The target is a TonB C-terminal domain-containing protein from Flavobacteriaceae: MKKAISVICILLFCSCNYFEKQKIHATDELIQERLDSLDTSTIDKYPIFNKDCEQLDHDLTAEKYCFITSLSTYIGNSLFENKLVLENELDTTFQVAIEISDSGKVTIISFTIDAILKENIPQIEQLVQQSIDQLPEVQPALKKIQSGELVPVKTHFIIPIRVVAKVTDN

The starting design is an 80-residue minibinder: MIKLFQIINEGFDPEEQKAVKKLIEEADEESDDDLTADEIYDIIQEYAKENGLSTDVKIITVEFDDDDNPRILLFIPKKN

Co-folded model of the target and the binder:
Amino acid sequence: MKKAISVICILLFCSCNYFEKQKIHATDELIQERLDSLDTSTIDKYPIFNKDCEQLDHDLTAEKYCFITSLSTYIGNSLFENKLVLENELDTTFQVAIEISDSGKVTIISFTIDAILKENIPQIEQLVQQSIDQLPEVQPALKKIQSGELVPVKTHFIIPIRVVAKVTDN
Amino acid sequence: MIKLFQIINEGFDPEEQKAVKKLIEEADEESDDDLTADEIYDIIQEYAKENGLSTDVKIITVEFDDDDNPRILLFIPKKN
Repeated sequence: MKKAISVICILLFCSCNYFEKQKIHATDELIQERLDSLDTSTIDKYPIFNKDCEQLDHDLTAEKYCFITSLSTYIGNSLFENKLVLENELDTTFQVAIEISDSGKVTIISFTIDAILKENIPQIEQLVQQSIDQLPEVQPALKKIQSGELVPVKTHFIIPIRVVAKVTDN
Repeated sequence: MIKLFQIINEGFDPEEQKAVKKLIEEADEESDDDLTADEIYDIIQEYAKENGLSTDVKIITVEFDDDDNPRILLFIPKKN
């Protein structure tokens, strides 16, 4: 009787260890799936600022074009609405690095701006920041994970912007 | 080399924007070199003049290189 009870207790100990191992393995599988879903090297849907871009499902190239066109509108409107008029000839390109979070929050990470542009438009960073602040509700990029589910993912974009001074007629 | 332009302006309706985009694409196809910013600007301005539209328009376009990398092109007014 006492030796049989001892054997049963040893078997129960083995069951507890086995349960813990299964729990650990299940946790590792969930972590691996989340890590796969955070891979931003490829995306299945671009971020959306404009309702007109929502109709482009299953055409990633058209979504890309709609995304950059929408973004260009917001940036251009900030410069034009502020009645920016240049004193000098200018034809130069600057870069804006942006992050779009998995919740659709847009953050400017950095600017790459040469001295000539900064001298001609000292407020350029502020104007671009204003355009980002005026974005409507942003839908984040989506990536299809191994289960087939689309999940929001963080993205980074480097946007080159060429600024050309032009004398308008009259 | 293929350039995709989007013309965004307050004085052009969607059909006018499509027409100007087509003119720019045709000019780019006929040229051995990429269109310059001046050539793009002049095509837009000439279309506006020929069609009785305002030439004081906000001009925003998007260019793509051979690797499909985008660049935003903005024309900003300059004093004479």

The site consists of a target strand, Ile159 to Ala165, a neighboring helical face from Tyr65 to Phe80, and a loop from Leu84 to Glu89. The binder's third strand pairs with the target strand through backbone hydrogen bonds from its own Ile72, Leu74 and Ile76, while its first two strands lie against the helical face. All structures and outcomes here come from a structural model, so they are plausible predictions that remain untested by experiment. Each design modifies the baseline, meaning the best design so far, and replacements are always in the binder.

The first design combines Leu4Ile/Ala37Ile/Ile72Trp/Lys78Arg. Leu4 touches target Tyr65, Ala37 touches target Val164, Ile72 sits among target Ile68, Ser72, Ile159 and Ile161, and Lys78 forms a salt bridge with target Glu89. By the model, this design is far less likely to bind. No reliable bound arrangement emerges. Tryptophan may be too bulky for the space between the target's helix and strand, though the other replacements could share the blame.

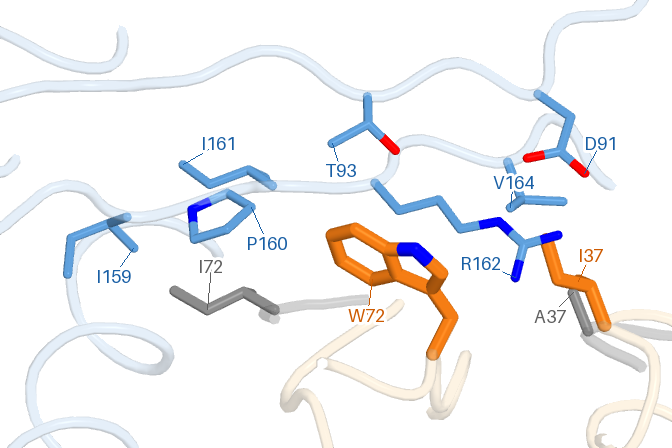
Ile72Trp and Ala37Ile overlaid on the baseline pose near target Ile159, Ile161 and Val164, with old side chains gray, new ones orange and target residues blue. Throughout, dashed lines are the polar contacts of just the one model drawn; a bond that most other predictions lack is treated as absent in the text.

Leu73Thr changes a third-strand residue that rests on target Arg162 and Val164. The modelled interaction gets much stronger, and this becomes the baseline. Threonine keeps only the contact with target Arg162, which gains a salt bridge to binder Asp38. A smaller, polar neighbor may leave room for that pairing, and threonine's branching near the backbone suits a strand.

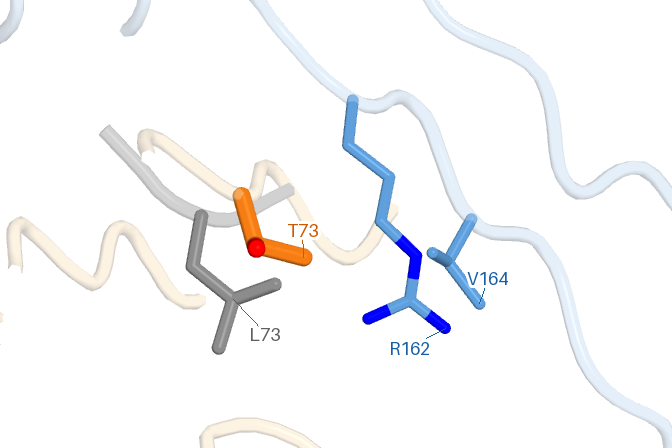
Leu73Thr beside target Arg162 and Val164, with the old binder overlaid on the new pose.

Pro70Val replaces a proline early in the third strand, against target Ile68. It is predicted to destabilize the complex severely. The model cannot place the binder with confidence. Since valine is also nonpolar, the loss probably reflects the proline ring's shape or its restraint of the backbone.

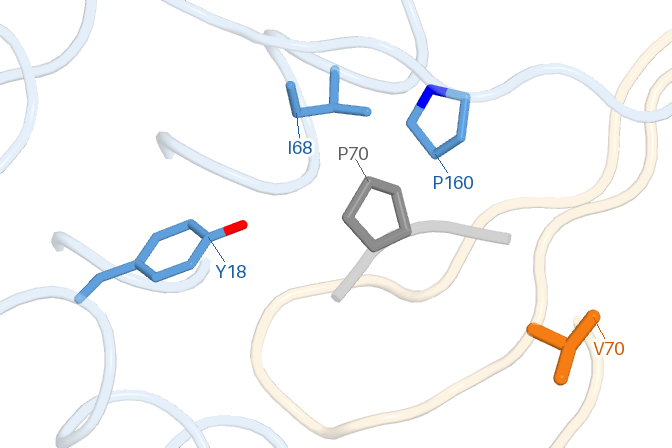
Pro70Val overlaid on the baseline pose near target Ile68 and Pro160.

Next comes Asp28Ala/Asp42Asn/Val62Ser/Pro77Glu. Of the helical aspartates, Asp28 has no steady partner and Asp42 grazes target Lys166. Second-strand Val62 touches target Thr69, while loop residue Pro77 touches target Val85 and shares a backbone hydrogen bond with target Leu86. The predicted effect is negative. Glu77 retains the proline's contacts, Ser62 shifts to target Ile68, and neither helical position engages. Lost nonpolar surface or a looser loop could be responsible.

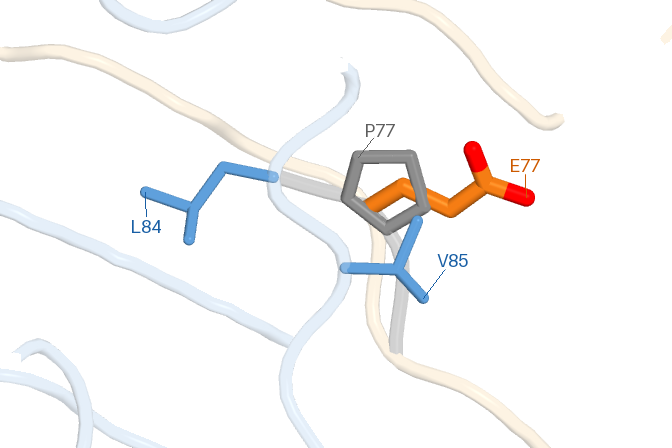
Pro77Glu beside target Leu84 and Val85.

Lys49Arg alters a second-helix residue that forms a salt bridge with target Asp169. Predicted binding is essentially unchanged, so lysine stays. Arginine instead hydrogen-bonds to the backbone of that aspartate, apparently an even trade at the edge of the site.

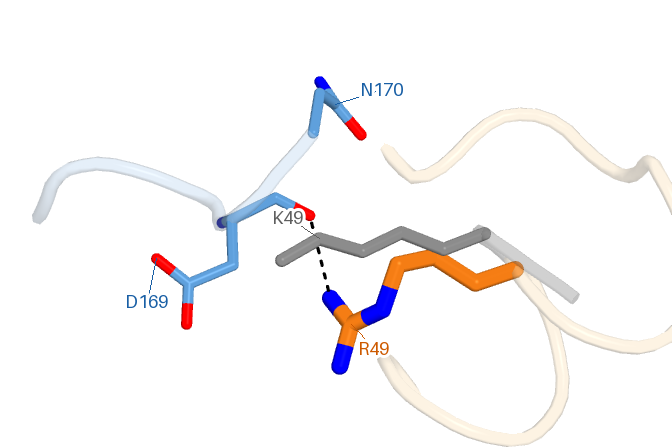
Lys49Arg near target Asp169 and Asn170.

In Leu4His/Gln45Leu, the first-strand leucine being replaced now lies on target Thr69, and the second-helix glutamine brushes target Thr168. The modelled interaction gets far weaker. No dependable complex is available to inspect. A more polar residue at position 4 may pack poorly on the target helix, but its effect cannot be separated from that of Leu45.

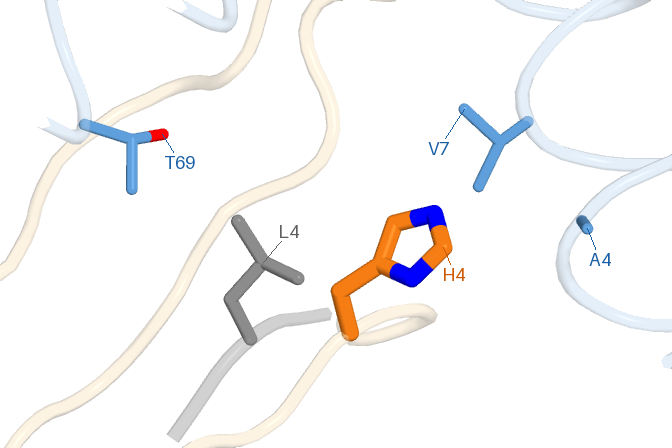
Leu4His overlaid on the baseline pose near target Ala4, Val7 and Thr69.

Lys58Met removes the charge from a loop residue that leans on target Phe80 and hydrogen-bonds to its backbone. The predicted effect is neutral, and the baseline stands. Methionine reaches target Leu79 and Phe80, so added nonpolar contact may offset the lost hydrogen bond.

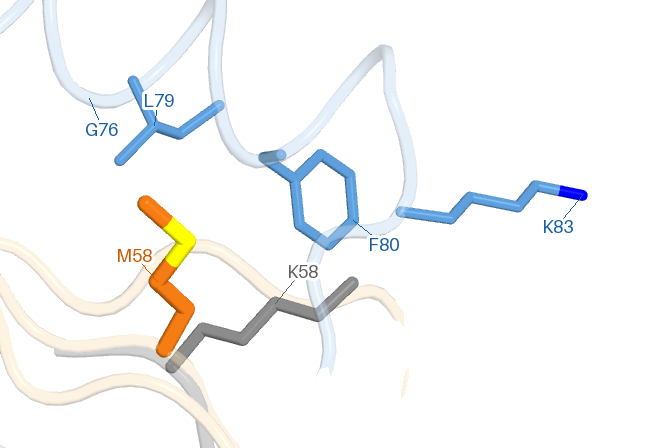
Lys58Met near target Leu79, Phe80 and Lys83.

Leu74Glu acts on the middle of the pairing strand, where leucine meets target Gly76, Phe80 and Ile161. This is predicted to diminish binding sharply. The binder no longer has a convincing placement. The likely cause is burial of a charge: glutamate would give up water among neighbors that offer nothing to compensate.

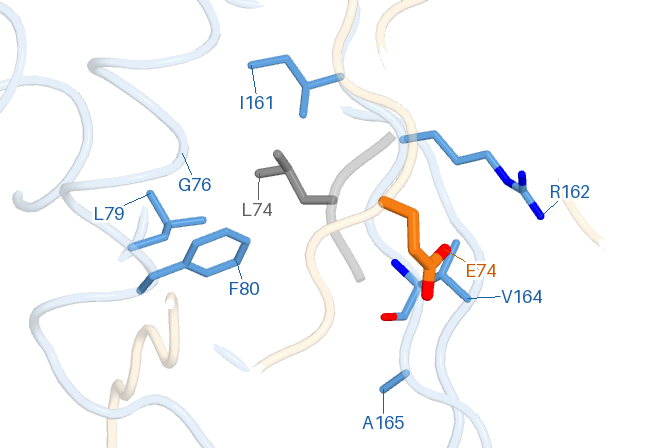
Leu74Glu overlaid on the baseline pose among target Leu79, Phe80 and Ile161.

Lys58Gln/Arg71Leu changes the lysine on target Phe80 along with a third-strand arginine that has no lasting contact in the baseline. The pair is predicted to boost binding and is carried forward. Gln58 stays on target Phe80, Leu71 settles on target Pro160, and binder Ile72 regains a backbone hydrogen bond to that proline. Leucine plausibly helps by covering the ring and removing a positive charge near target Arg162, although it is not tested alone.

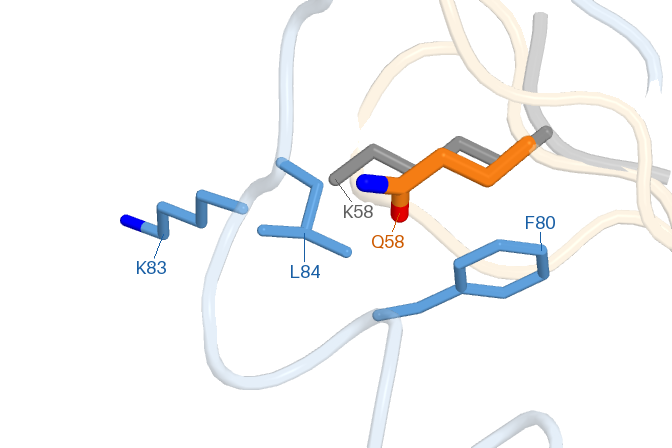
Lys58Gln near target Phe80, Lys83 and Leu84.

Consider Lys49Ser/Thr55Asn/Gln58Ile/Ile60Val. Lys49 touches target Asp169, loop residue Thr55 hydrogen-bonds to target Asn170, Gln58 touches target Phe80, and second-strand Ile60 covers target Gly76 and Phe80. The modelled interaction stays about level, and none of these is kept. Positions 49 and 55 lose their partners, Ile58 adds target Leu79, and Val60 moves to target Ser72. Either contacts with the target's tail matter little, or gains and losses cancel.

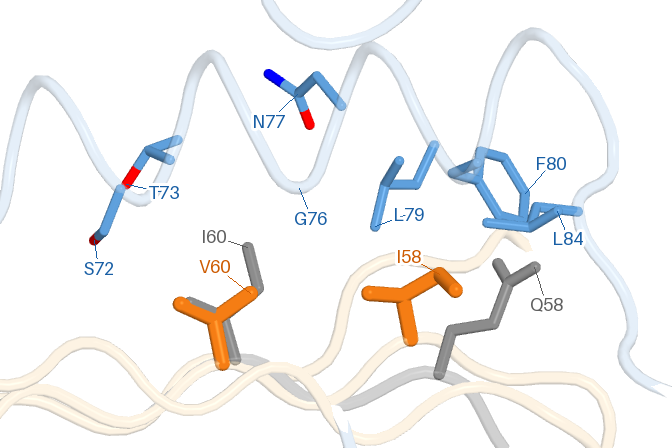
Gln58Ile and Ile60Val along target Ser72, Gly76, Leu79 and Phe80.

Asp38Trp/Lys49Tyr puts aromatic rings on the second helix, where Asp38 forms salt bridges with target Arg162 and Lys166, and Lys49 touches target Asp169. The model finds this design less likely to bind. Trp38 lies on target Val164 and Lys166, while Tyr49 finds no steady partner. Because position 49 has tolerated other replacements, the lost salt bridges are the likelier cause.

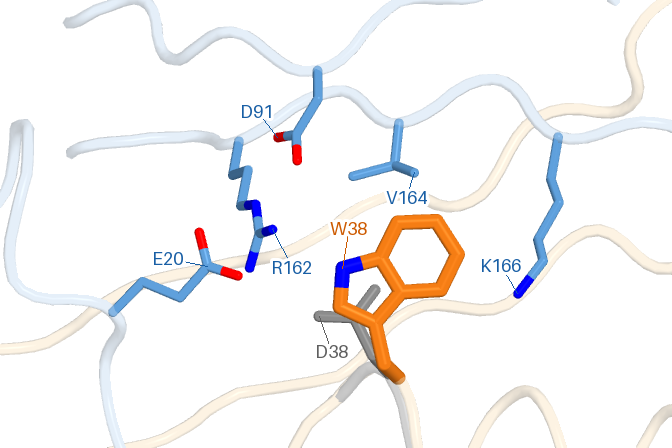
Asp38Trp near target Arg162, Val164 and Lys166, with the old binder overlaid on the new pose.

Leu74Ala/Phe75Leu/Ile76Leu/Asn80Arg reworks the pairing strand and the binder's end. Leu74 touches target Phe80 and Ile161, Phe75 target Val164, and Ile76 target Leu84, while Asn80 only skims the target's tail. Together they are predicted to destabilize the complex. The backbone pairing survives, Leu75 keeps its partner, Leu76 shifts to target Phe80 and Leu86, and Arg80 is unengaged. Ala74 no longer reaches target Ile161, which suggests an underfilled space as one contributor.

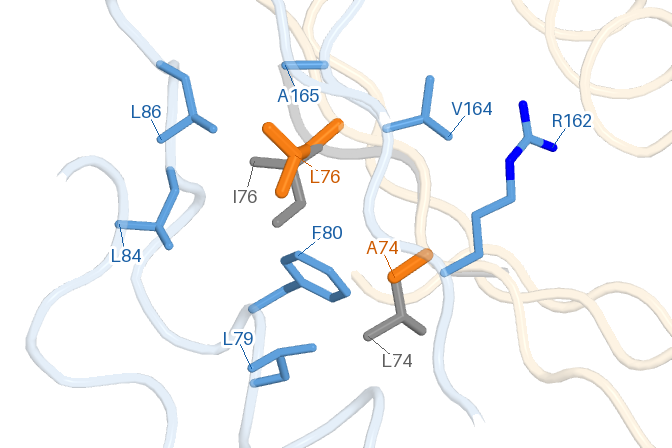
Ile76Leu and Leu74Ala near target Leu79, Phe80, Leu84 and Leu86.

Another design carries Ile8Val/Ala37Gly/Ile60Val/Lys78Glu. Loop residue Ile8 touches target Asn77 and Phe80, Ala37 grazes target Arg162, and Ile60 covers target Gly76 and Phe80. Lys78 lies between target Glu87 to Glu89 and target Lys166 and Val167. The predicted effect is strongly negative. With no trustworthy complex, the cause is uncertain: Glu78 may repel the target's glutamates, glycine may loosen the binder's helix, and the valines offer less packing surface.

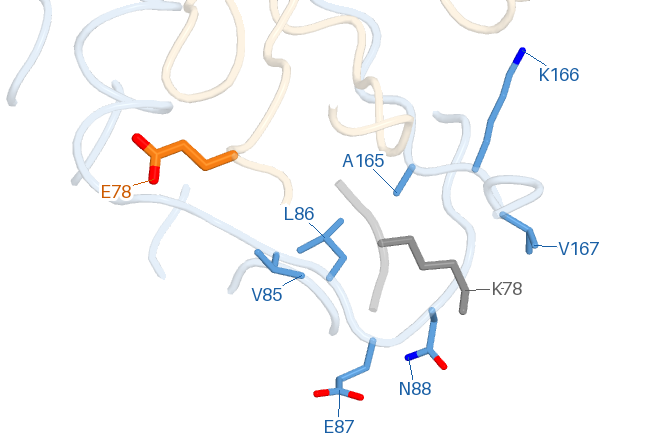
Lys78Glu overlaid on the baseline pose near target Glu87, Asn88 and Lys166.

Leu4Phe/Ile8Phe/Gln17Ile/Leu74Ile revisits several positions. Leu4 touches target Thr69, Ile8 target Asn77 and Phe80, and Leu74 target Phe80 and Ile161, whereas first-helix Gln17 makes no steady contact. The combination is predicted to stabilize the complex and becomes the baseline. Phe4 keeps its partner, Phe8 adds target Gly76, and Ile17 stays off the interface. Ile74 exchanges target Phe80 for Leu79, and binder Gln6 gains a hydrogen bond to target Thr73. The rings may cover the target helix more fully, and isoleucine favors strands, but no single replacement can take the credit.

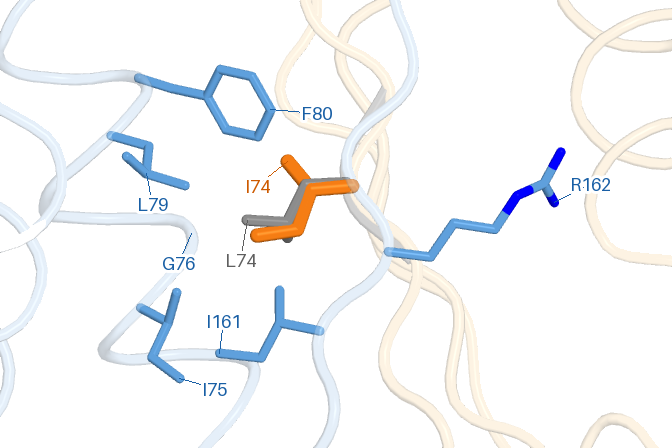
Leu74Ile among target Ile75, Leu79, Phe80 and Ile161.

Lys78Leu replaces the loop lysine lying along target Glu87, Asn88, Glu89, Lys166 and Val167. By the model, binding is about as likely as before, so lysine remains. Leucine loses target Glu87 but adds target Leu86 and Ala165. This suggests that packing can serve here without a positive charge.

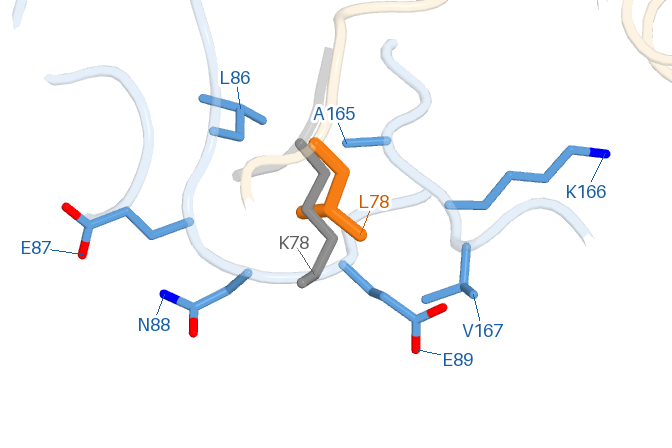
Lys78Leu near target Leu86, Glu89, Ala165 and Val167.

Gln58Leu returns to the loop residue resting on target Phe80. It makes no appreciable difference to predicted binding and is not adopted. Leucine touches target Leu79 instead. As with methionine, a nonpolar side chain at this position seems to rearrange contacts without net benefit.

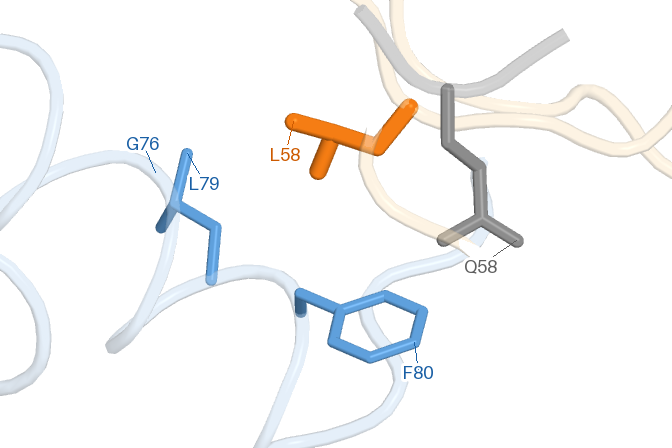
Gln58Leu near target Gly76, Leu79 and Phe80.

The best design overall carries Leu4Phe/Ile8Phe/Gln17Ile/Lys58Gln/Arg71Leu/Leu73Thr/Leu74Ile. The model is confident of its interface and finds it far more likely to bind than the starting design.

Its sequence is: MIKFFQIFNEGFDPEEIKAVKKLIEEADEESDDDLTADEIYDIIQEYAKENGLSTDVQIITVEFDDDDNPLITIFIPKKN

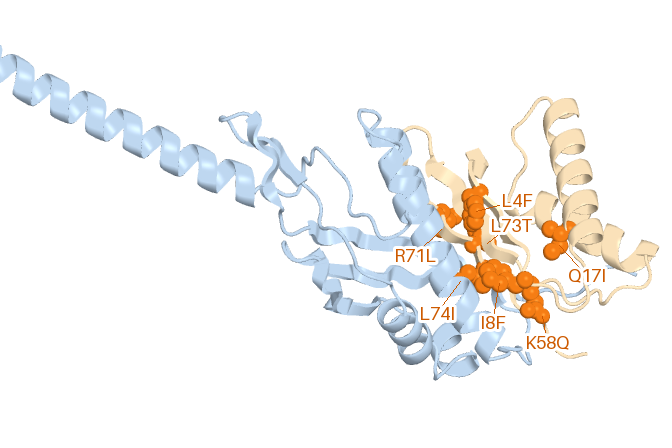
The whole final complex, with the target pale blue, the binder pale orange and side chains that differ from the start as orange spheres.

For this target, the predictions favor a binder strand paired with target Pro160 to Val164, with aliphatic side chains at binder positions 72, 74 and 76 filling the nonpolar groove alongside. Isoleucine serves at each. They also favor proline at 70 and threonine at 73, the choices best supported by single replacements, together with an acidic residue at 38 facing target Arg162 and Lys166. Leucine at binder position 71 and phenylalanines at 4 and 8 belong to improved designs, though only in combination with other replacements. Binder positions 49 and 58 are permissive, and 78 accepts lysine or leucine.

The predictions argue most directly against glutamate at binder position 74 and valine in place of binder Pro70. Less certainly, because the replacements come in groups, they discourage a very large residue at 72, a very small one at 74, histidine at 4, loss of the acid at 38, and a negative charge at 78 beside the target's acidic loop.